Notes on an antibody against the cell division protein ZapA

Target, ZapA from Bacteria division WOR-3: METFVIKVLDREYSVRADSDSGHVLRIARIVDKKMRQIDRKFSHGSTARTAVLACMNLVDEYLKESKENTDWATRRIGTLIEKLDSVL
Starting antibody, heavy chain then light chain: VH: EVKLVESGGDLVKPGGSLKLSCAASGFTFSDHDMSWVRQTPDKRLEWVATIGKKGDLTYYPDSVKGRFTISRDNAKNTLYLQMSSLKSEDTAMYYCARLAGHSDDYFDYWGQGTTVTVSS VL: DIELTQSPSSLTVTAGEKVTMSCKSSQSLDGLFGGDNELTWYQQKPGQPPKLLIYWTDERASGVPDRFTGSGSGRDFTLTISSVQAEDLAVYYCQNENNGLITFGAGTKLELK

Folding the sequences together gives this model.
């Protein structure tokens, strides 16, 4: 368990995590970028509101990627089944 | 007045190694994330690597991950790309490109490029 | 992974004509709750490196003439040149950045008759 210093919307935070520094900093950069994208467009919300919207966008992206990966895997398995059927 | 000058491009055999440099001037180098972007002979642009302004984060596409290493020396205003295990598909014009200081999603300046040819 | 598909691959037009070219993303670049992922356009003239033209979908870079207009949302983005000039002969590339990963379209080549 190590302490890392991250920077989000030009503010520093100390976080404790059981991970390498590259991973923690990469996550922090993703969060910072999402918050800046919202802050740039809507520059009048509280930091808390900005963080909630950033989290919601991140969760949306995660759920969309999970569906896409499942759909791809389903199509690939279907292709393999067709190939097996043609030989059998 | 922003200048990015790449060097180190050469003819190399498959499996070989090469190190590219980019000399930066006319701006505060340490304020900008930097990237390498290559243009293949068919004129496609392919992103190769990005390094954060502090040198603490690096990003690579799967096509070069494990073979290429981006680095920077902020005291010398120089960006580097160490390439190893080179393949024929790495043949391209390699550009040094600057990400805008207020954003890391687009390149506001590009160098002239240096040519890497990977051939038997 | 986001893929960017540009169309057409090439255009041949007469000087003074209006030109429109397309960049389509495999996924929406909009944030569902705001904070859009932005699309960028570059111009590359023969023998030159790419040059920034449009950023954040519709913001012209410094020195870019008013005849260049970027637009779009979701998956569909457009670069329009209202009256093509001889110096606009170039290949035009779209680009997106998503969580540190950068993707370019294959380009649209603009030629004059």
């Amino acid at each position: 368990m190590e302490t890392f210093v991250i920077k989000v919307l030009d503010r520093e935070y100390s976080v404790r995590a059981d991970s390498d520094s590259g991973h923690v900093l990469r996550i922090a950069r993703i969060v910072d970028k999402k918050m800046r994208q919202i802050d740039r467009k809507f520059s009048h919300g509280s930091t808390a509101r900005t963080a909630v919207l950033a989290c919601m966008n991140l969760v949306d992206e995660y759920l969309k990627e999970s569906k896409e990966n499942t759909d791809w895997a389903t199509r690939r398995i279907g292709t393999l089944i067709e190939k097996l059927d043609s030989v059998l | 007045e922003v200048k990015l000058v790449e060097s180190g491009g050469d003819l190399v055999k498959p499996g070989g190694s090469l190190k590219l440099s980019c000399a930066a001037s006319g701006f505060t180098f340490s304020d900008h994330d930097m990237s390498w972007v290559r243009q293949t002979p068919d004129k496609r642009l392919e992103w190769v690597a990005t390094i954060g302004k502090k040198g603490d984060l690096t990003y690579y596409p799967d096509s070069v991950k494990g073979r290429f290493t981006i680095s920077r020396d902020n005291a010398k205003n120089t960006l580097y790309l160490q390439m190893s295990s080179l393949k024929s598909e790495d043949t391209a014009m390699y550009y040094c490109a600057r990400l805008a200081g207020h954003s890391d999603d687009y390149f506001d300046y590009w160098g002239q490029g240096t040519t890497v040819t990977v051939s038997s | 992974d986001i893929e960017l598909t540009q169309s057409p691959s090439s255009l041949t037009v007469t000087a003074g004509e209006k030109v429109t070219m397309s960049c389509k993303s495999s996924q929406s670049l909009d944030g569902l709750f705001g904070g859009d992922n932005e699309l960028t356009w570059y111009q590359q003239k023969p023998g030159q490196p790419p040059k920034l033209l449009i950023y954040w979908t519709d913001e012209r870079a410094s020195g870019v003439p008013d005849r260049f207009t970027g637009s779009g949302s979701g998956r569909d983005f457009t670069l329009t040149i209202s009256s093509v000039q001889a110096e606009d002969l170039a290949v035009y590339y779209c680009q997106n950045e998503n969580n540190g990963l950068i993707t370019f379209g294959a380009g649209t080549k603009l030629e004059l008759k």

Everything said here about structure and binding is inferred by computation; none of it has been observed in an experiment. Each chain is numbered sequentially from its first residue.

The site on ZapA is mostly helical. One helical stretch carries L25, R26, R29, I30, K33, R36, R40 and K41, so it is strongly basic with a few greasy patches. A second contributes M56, N57 and D60. In the starting model, heavy D33 and D104 form salt bridges with target R29, while heavy D56, L57, T58 and Y59 lie over L25, R26 and R29. On the light chain, L32, F33 and G34 meet the second stretch, D36, E38 and E97 pair with K41, R40 and K33, W56 covers R40, and N99 rests against I30. This antibody is the first current lead.

Step 1 is the substitution light F33L, in CDR-L1. Variant F33L is annotated as affinity-lowering, by a plain predicted margin, and the current lead stays. In the lead, the F33 ring packs against target M56 and N57, and its backbone hydrogen-bonds to N57. L33 cannot be placed with confidence. Leucine is also hydrophobic but has no aromatic ring, so the likely inference is that this spot wants the broad, flat face of phenylalanine.

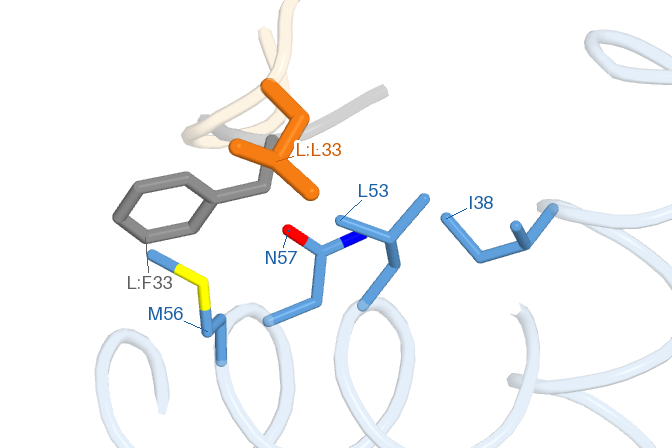
Close-up of light F33L, with the old side chain in gray, the new one in orange and target residues I38, L53, M56 and N57 in blue. Each close-up shows one of several predicted models, with close polar atoms joined by dashes; the text counts only contacts that most of the models share.

Step 2 is light N98S, in CDR-L3. Flag on N98S: possible no-op for affinity, as predicted, and the lead is kept. N98 has no lasting contact with the target, and neither does S98. Exchanging one small polar residue for another here seems to leave nothing to gain or lose.

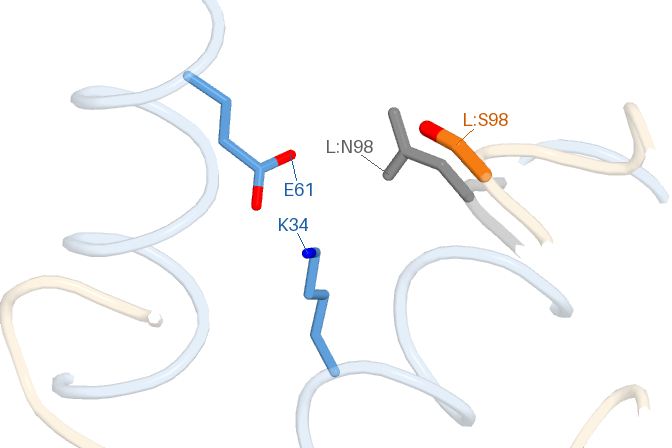
Close-up of light N98S, with target residues K34 and E61 drawn.

Step 3 returns to the same residue with light N98D. Bearing the N98D substitution, the binder is predicted to bind the target with about unchanged strength, and the lead again stays. D98 brings a negative charge towards a basic protein, yet the model shows no steady partner for it. The inference is that charge does little unless it reaches a residue it can pair with.

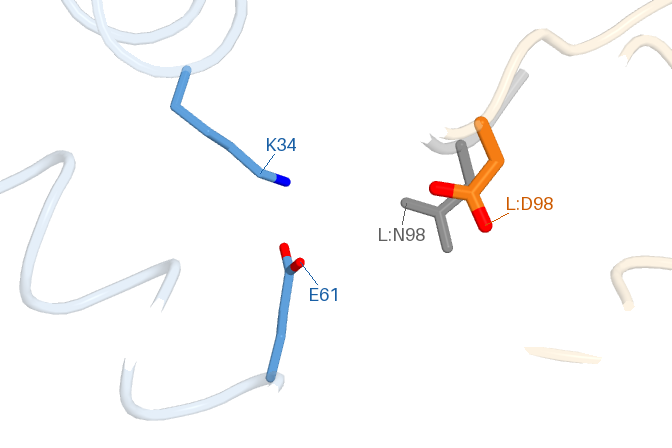
Close-up of light N98D, with target residues K34 and E61 drawn.

Step 4 makes two substitutions together in CDR-L1, light G35W and light E38Y. The pair likely disfavors complex formation, with a large predicted loss, and is set aside. In the lead, G35 lies lightly against target Q37, I38, K41 and F42, and E38 makes a salt bridge with R40. Neither W35 nor Y38 settles into a trustworthy position. A bulky ring replacing glycine, and a negative charge removed opposite an arginine, are both plausible causes, but the step cannot separate them.

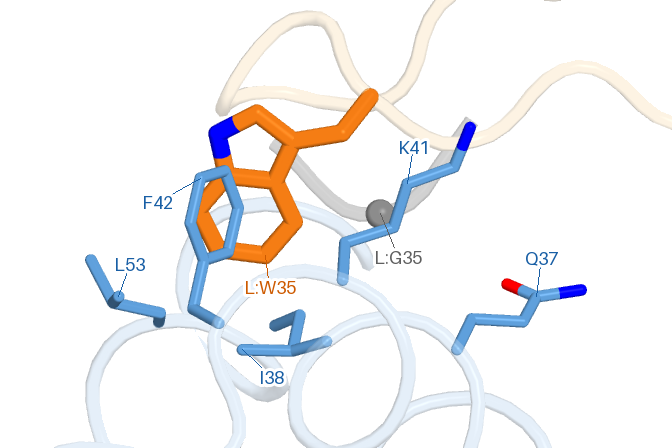
Close-up of light G35W, the variant laid onto the earlier design's pose, with target residues Q37, I38, K41, F42 and L53 drawn.

Step 5 pairs light N98Q with light N99T, neighbors in CDR-L3. When both are introduced into the current lead, binding to the target is predicted to be essentially unchanged, so the lead stands. Q98 finds no steady contact, like N98 before it. N99 packs against target I30, and T99 gives that contact up. As the prediction hardly moves, the touch on I30 probably contributes little.

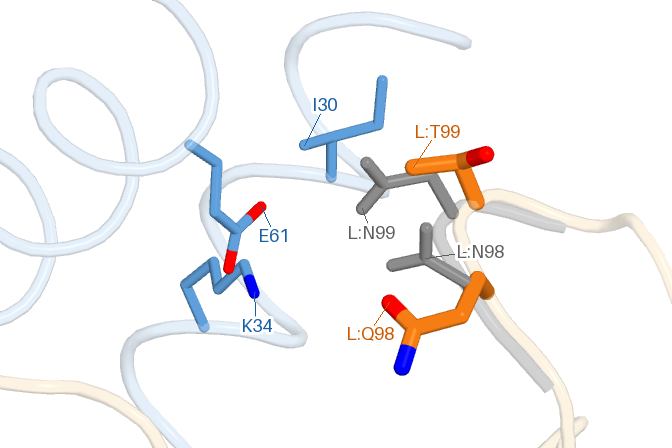
Close-up of light N99T and light N98Q, with target residues I30, K34 and E61 drawn.

Step 6 is light W56Q, in CDR-L2. So, the W56Q variant versus the current lead: they are predicted to bind about the same, and the lead is not replaced. W56 lays its large aromatic side chain over target R40, whereas Q56 only grazes that residue. Losing so much contact at no predicted cost suggests that the tryptophan is not doing essential work, though the contacts alone would have suggested otherwise.

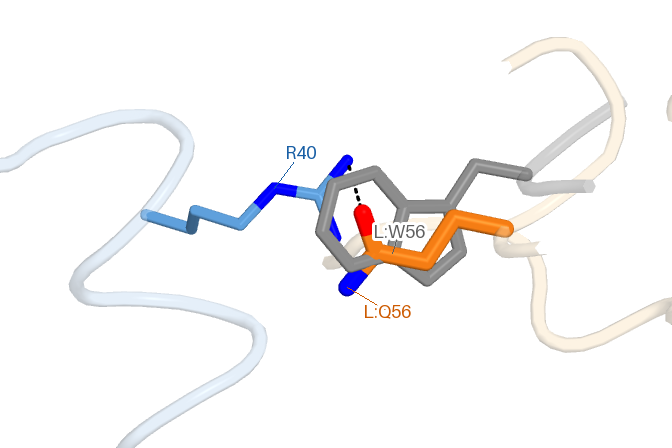
Close-up of light W56Q, with target residue R40 drawn.

Step 7 moves to the heavy chain with S103N, in CDR-H3. Variant S103N is annotated as affinity-enhancing, a plain predicted gain, and it becomes the current lead. S103 makes no steady contact. The N103 side chain hydrogen-bonds to the backbone of target R29 and also to R29 and D32, and it packs on R29. Nearby, heavy D105 gains a salt bridge with K33 while heavy D104 loses its own with R29. The likely reason for the gain is that asparagine's longer polar side chain reaches hydrogen-bonding partners that serine does not.

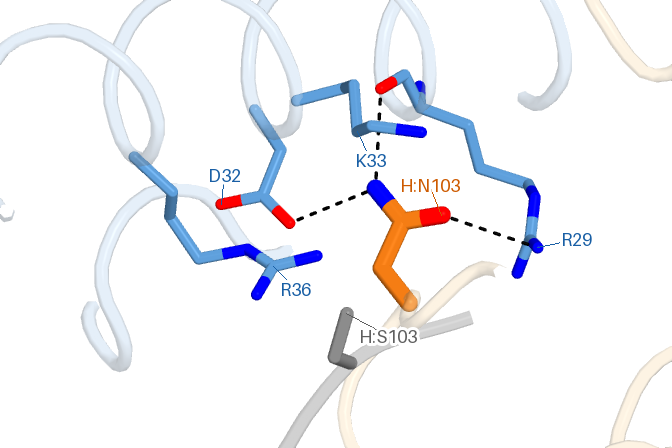
Close-up of heavy S103N, the old binder laid onto the new pose, with target residues R29, D32, K33 and R36 drawn.

Step 8 is heavy L57I, in CDR-H2, made with N103 in place. Flag on L57I: possible affinity gain, again a plain one by prediction, and the substitution is carried forward. L57 packs on target G22, L25, R26 and R29; I57 keeps L25, R26 and R29 and leaves G22. Heavy N103 also picks up a backbone hydrogen bond to K33. Both side chains are hydrophobic and equal in size, so the contacts explain the gain only in part. Perhaps the different branching of isoleucine simply fits better here.

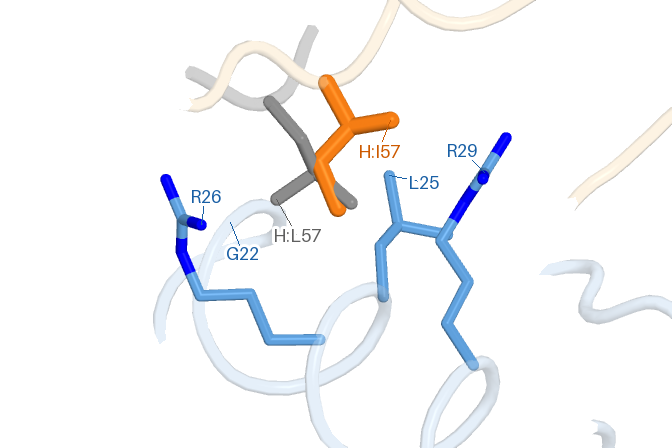
Close-up of heavy L57I, with target residues G22, L25, R26 and R29 drawn.

Step 9 is heavy N103H. Bearing the N103H substitution, the binder is predicted to bind the target much less strongly, and the lead keeps N103. H103 still offers a backbone hydrogen bond to K33 and packs on K33, R36 and Q37, but the side-chain hydrogen bonds to R29 and D32 are gone. Around it, heavy D104 regains a salt bridge with R29 and adds a backbone hydrogen bond to K33, while heavy H102 shifts from K7 to R40 and heavy I57 no longer packs on R29. The new contacts do not appear to make up for the asparagine's lost polar ones.

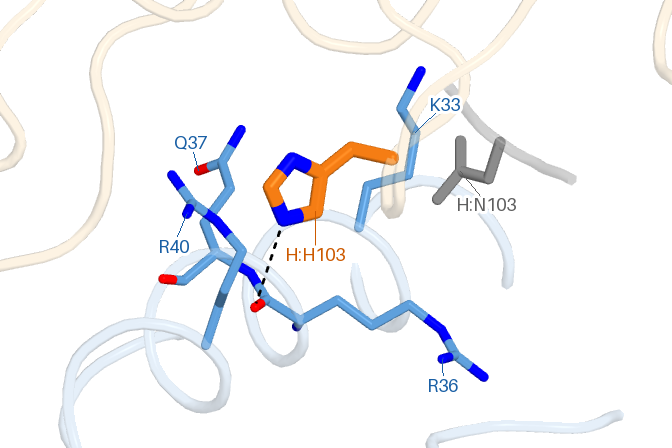
Close-up of heavy N103H, the old binder laid onto the new pose, with target residues K33, R36, Q37 and R40 drawn.

Step 10 tries light N98D again, now in the improved lead. N98D likely leaves complex formation unaffected, according to the prediction, and the lead is unchanged. Neither N98 nor D98 has a steady partner on the target. The changes made on the heavy chain have not given this light-chain position a role.

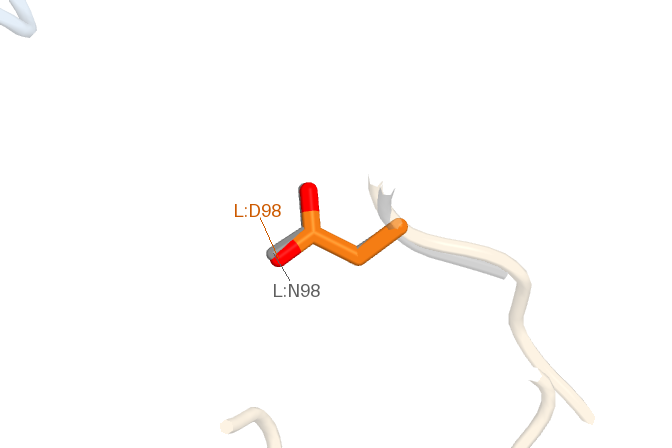
Close-up of light N98D, with no target residue close enough to be drawn.

Step 11 is light D36S, in CDR-L1. When D36S is introduced into the current lead, binding to the target is predicted to be left essentially unchanged, and the lead is retained. D36 has much to lose on paper: a backbone-to-backbone hydrogen bond with target Q37, packing on R40 and K41, and salt bridges with both. S36 only skims Q37 and R40, and light E38 also loses its packing on K33 and its hydrogen bond to Q37. The contacts do not explain why this costs nothing; salt bridges seen in a model need not each add to affinity.

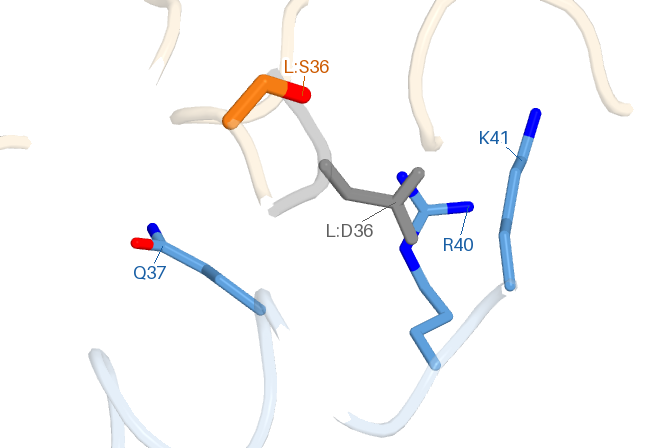
Close-up of light D36S, with target residues Q37, R40 and K41 drawn.

Step 12 combines heavy N103R with light F33Y. So, the double variant versus the current lead: the variant is predicted to bind far weaker, and it is dropped. N103 brings its hydrogen bonds to R29 and D32, and F33 its packing on M56 and N57; neither R103 nor Y33 can be placed with confidence. A positive charge set among R29, K33 and R36 would plausibly be repelled, but the share owed to each substitution is unknown.

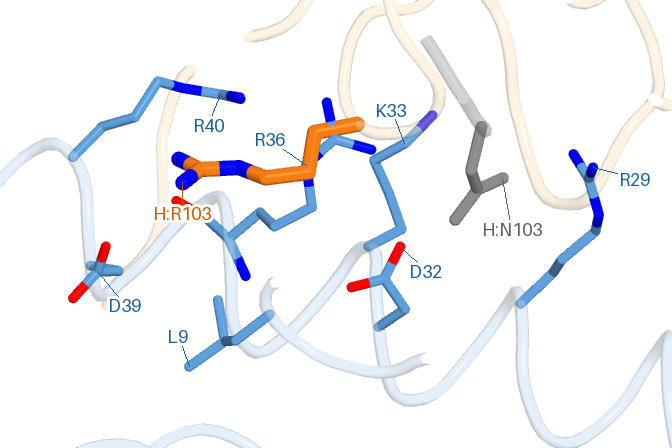
Close-up of heavy N103R, the variant laid onto the earlier design's pose, with target residues L9, R29, D32, K33, R36, D39 and R40 drawn.

Step 13 joins light T57V, in CDR-L2, with light N98D. The variant with T57V and N98D is annotated as affinity-preserving, to within what the prediction can tell, and the lead stays. None of the four side chains, old or new, has a steady contact with the target. Changes this far from any partner have little to act on.

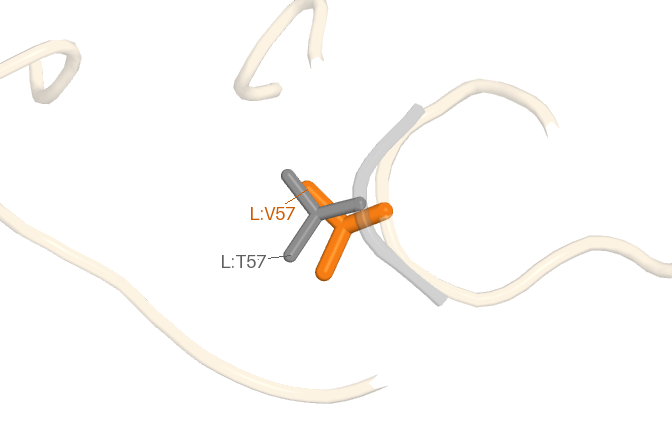
Close-up of light T57V, with no target residue close enough to be drawn.

Step 14 is heavy N103W. Flag on N103W: possible affinity loss, and a large one by prediction, so N103 remains in the lead. W103 packs on R36 and R40 but gives up the hydrogen bonds to R29, D32, K33 and R36. Heavy H102 also loses its packing on K7 and its backbone hydrogen bond to R36. The inference is that aromatic surface does not replace well-matched polar contacts at this spot.

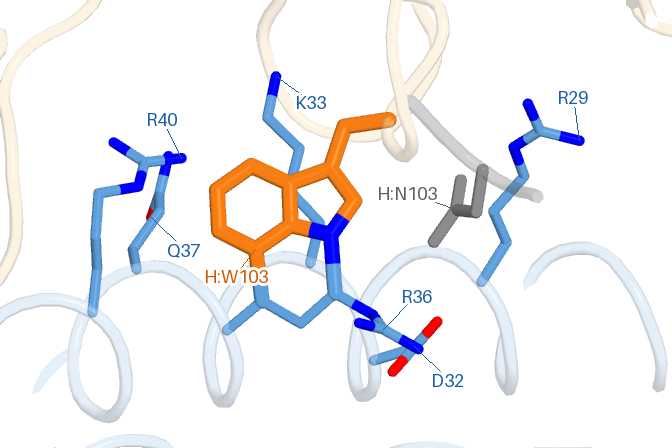
Close-up of heavy N103W, with target residues R29, D32, K33, R36, Q37 and R40 drawn.

Step 15 pairs heavy K53D, in CDR-H2, with light I102L, in CDR-L3. Bearing both substitutions, the binder is predicted to bind the target more strongly, by a plain margin, and it becomes the current lead. K53 sits close to target K7, like charge near like; D53 instead forms a salt bridge with R29. Heavy N103 loses one hydrogen bond to R29 in the exchange. Light 102 touches nothing steadily before or after. The charge reversal is the likelier source of the gain, though the two substitutions are not tested apart.

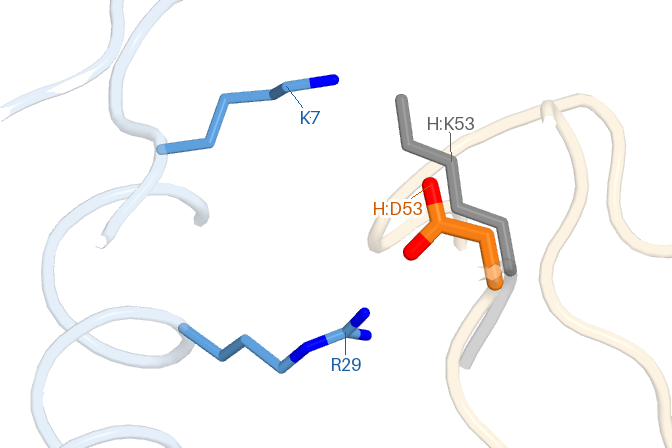
Close-up of heavy K53D, with target residues K7 and R29 drawn.

The lead after step 15 is the best design overall, and it is predicted to bind far better than the starting antibody. It carries heavy K53D, L57I and S103N, and light I102L. Confidence in its modelled interface is moderate.

Final antibody, heavy chain then light chain: VH: EVKLVESGGDLVKPGGSLKLSCAASGFTFSDHDMSWVRQTPDKRLEWVATIGDKGDITYYPDSVKGRFTISRDNAKNTLYLQMSSLKSEDTAMYYCARLAGHNDDYFDYWGQGTTVTVSS VL: DIELTQSPSSLTVTAGEKVTMSCKSSQSLDGLFGGDNELTWYQQKPGQPPKLLIYWTDERASGVPDRFTGSGSGRDFTLTISSVQAEDLAVYYCQNENNGLLTFGAGTKLELK

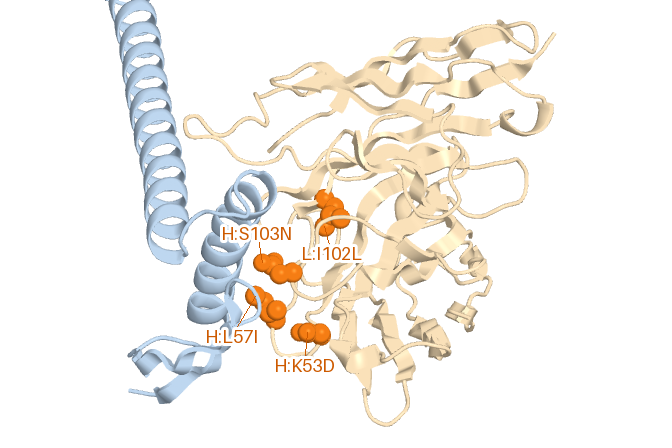
The whole final complex, with the target in pale blue, the binder in pale orange, and the side chains that differ from the start shown as orange spheres.

What this target wants, as far as the predictions favor anything, is a heavy chain that answers its basic helix with acids and well-placed polar groups. Heavy 103 is the most sensitive position tried: asparagine is favored over serine, and histidine and tryptophan are strongly disfavored, as is arginine, though that was tried only alongside another change. Heavy 57 favors a hydrophobic side chain over L25 and the arginines, isoleucine ahead of leucine. Heavy 53 appears to prefer an acid facing R29 to a lysine near K7, with the doubt that light I102L came with it. Heavy D33 and D104 also pair with target arginines in the final model, but neither was varied.

On the light chain, position 33 favors phenylalanine against M56 and N57; leucine is disfavored, and tyrosine was not tested alone. Keeping G35 and E38 is prudent, since changing both together is predicted to cost a great deal. Light 36, 56, 98 and 99 tolerate the changes tried, even where modelled contacts disappear. The things to avoid are added positive charge facing the basic helix, bulk in place of the asparagine at heavy 103, and the assumption that every contact in a model earns its keep.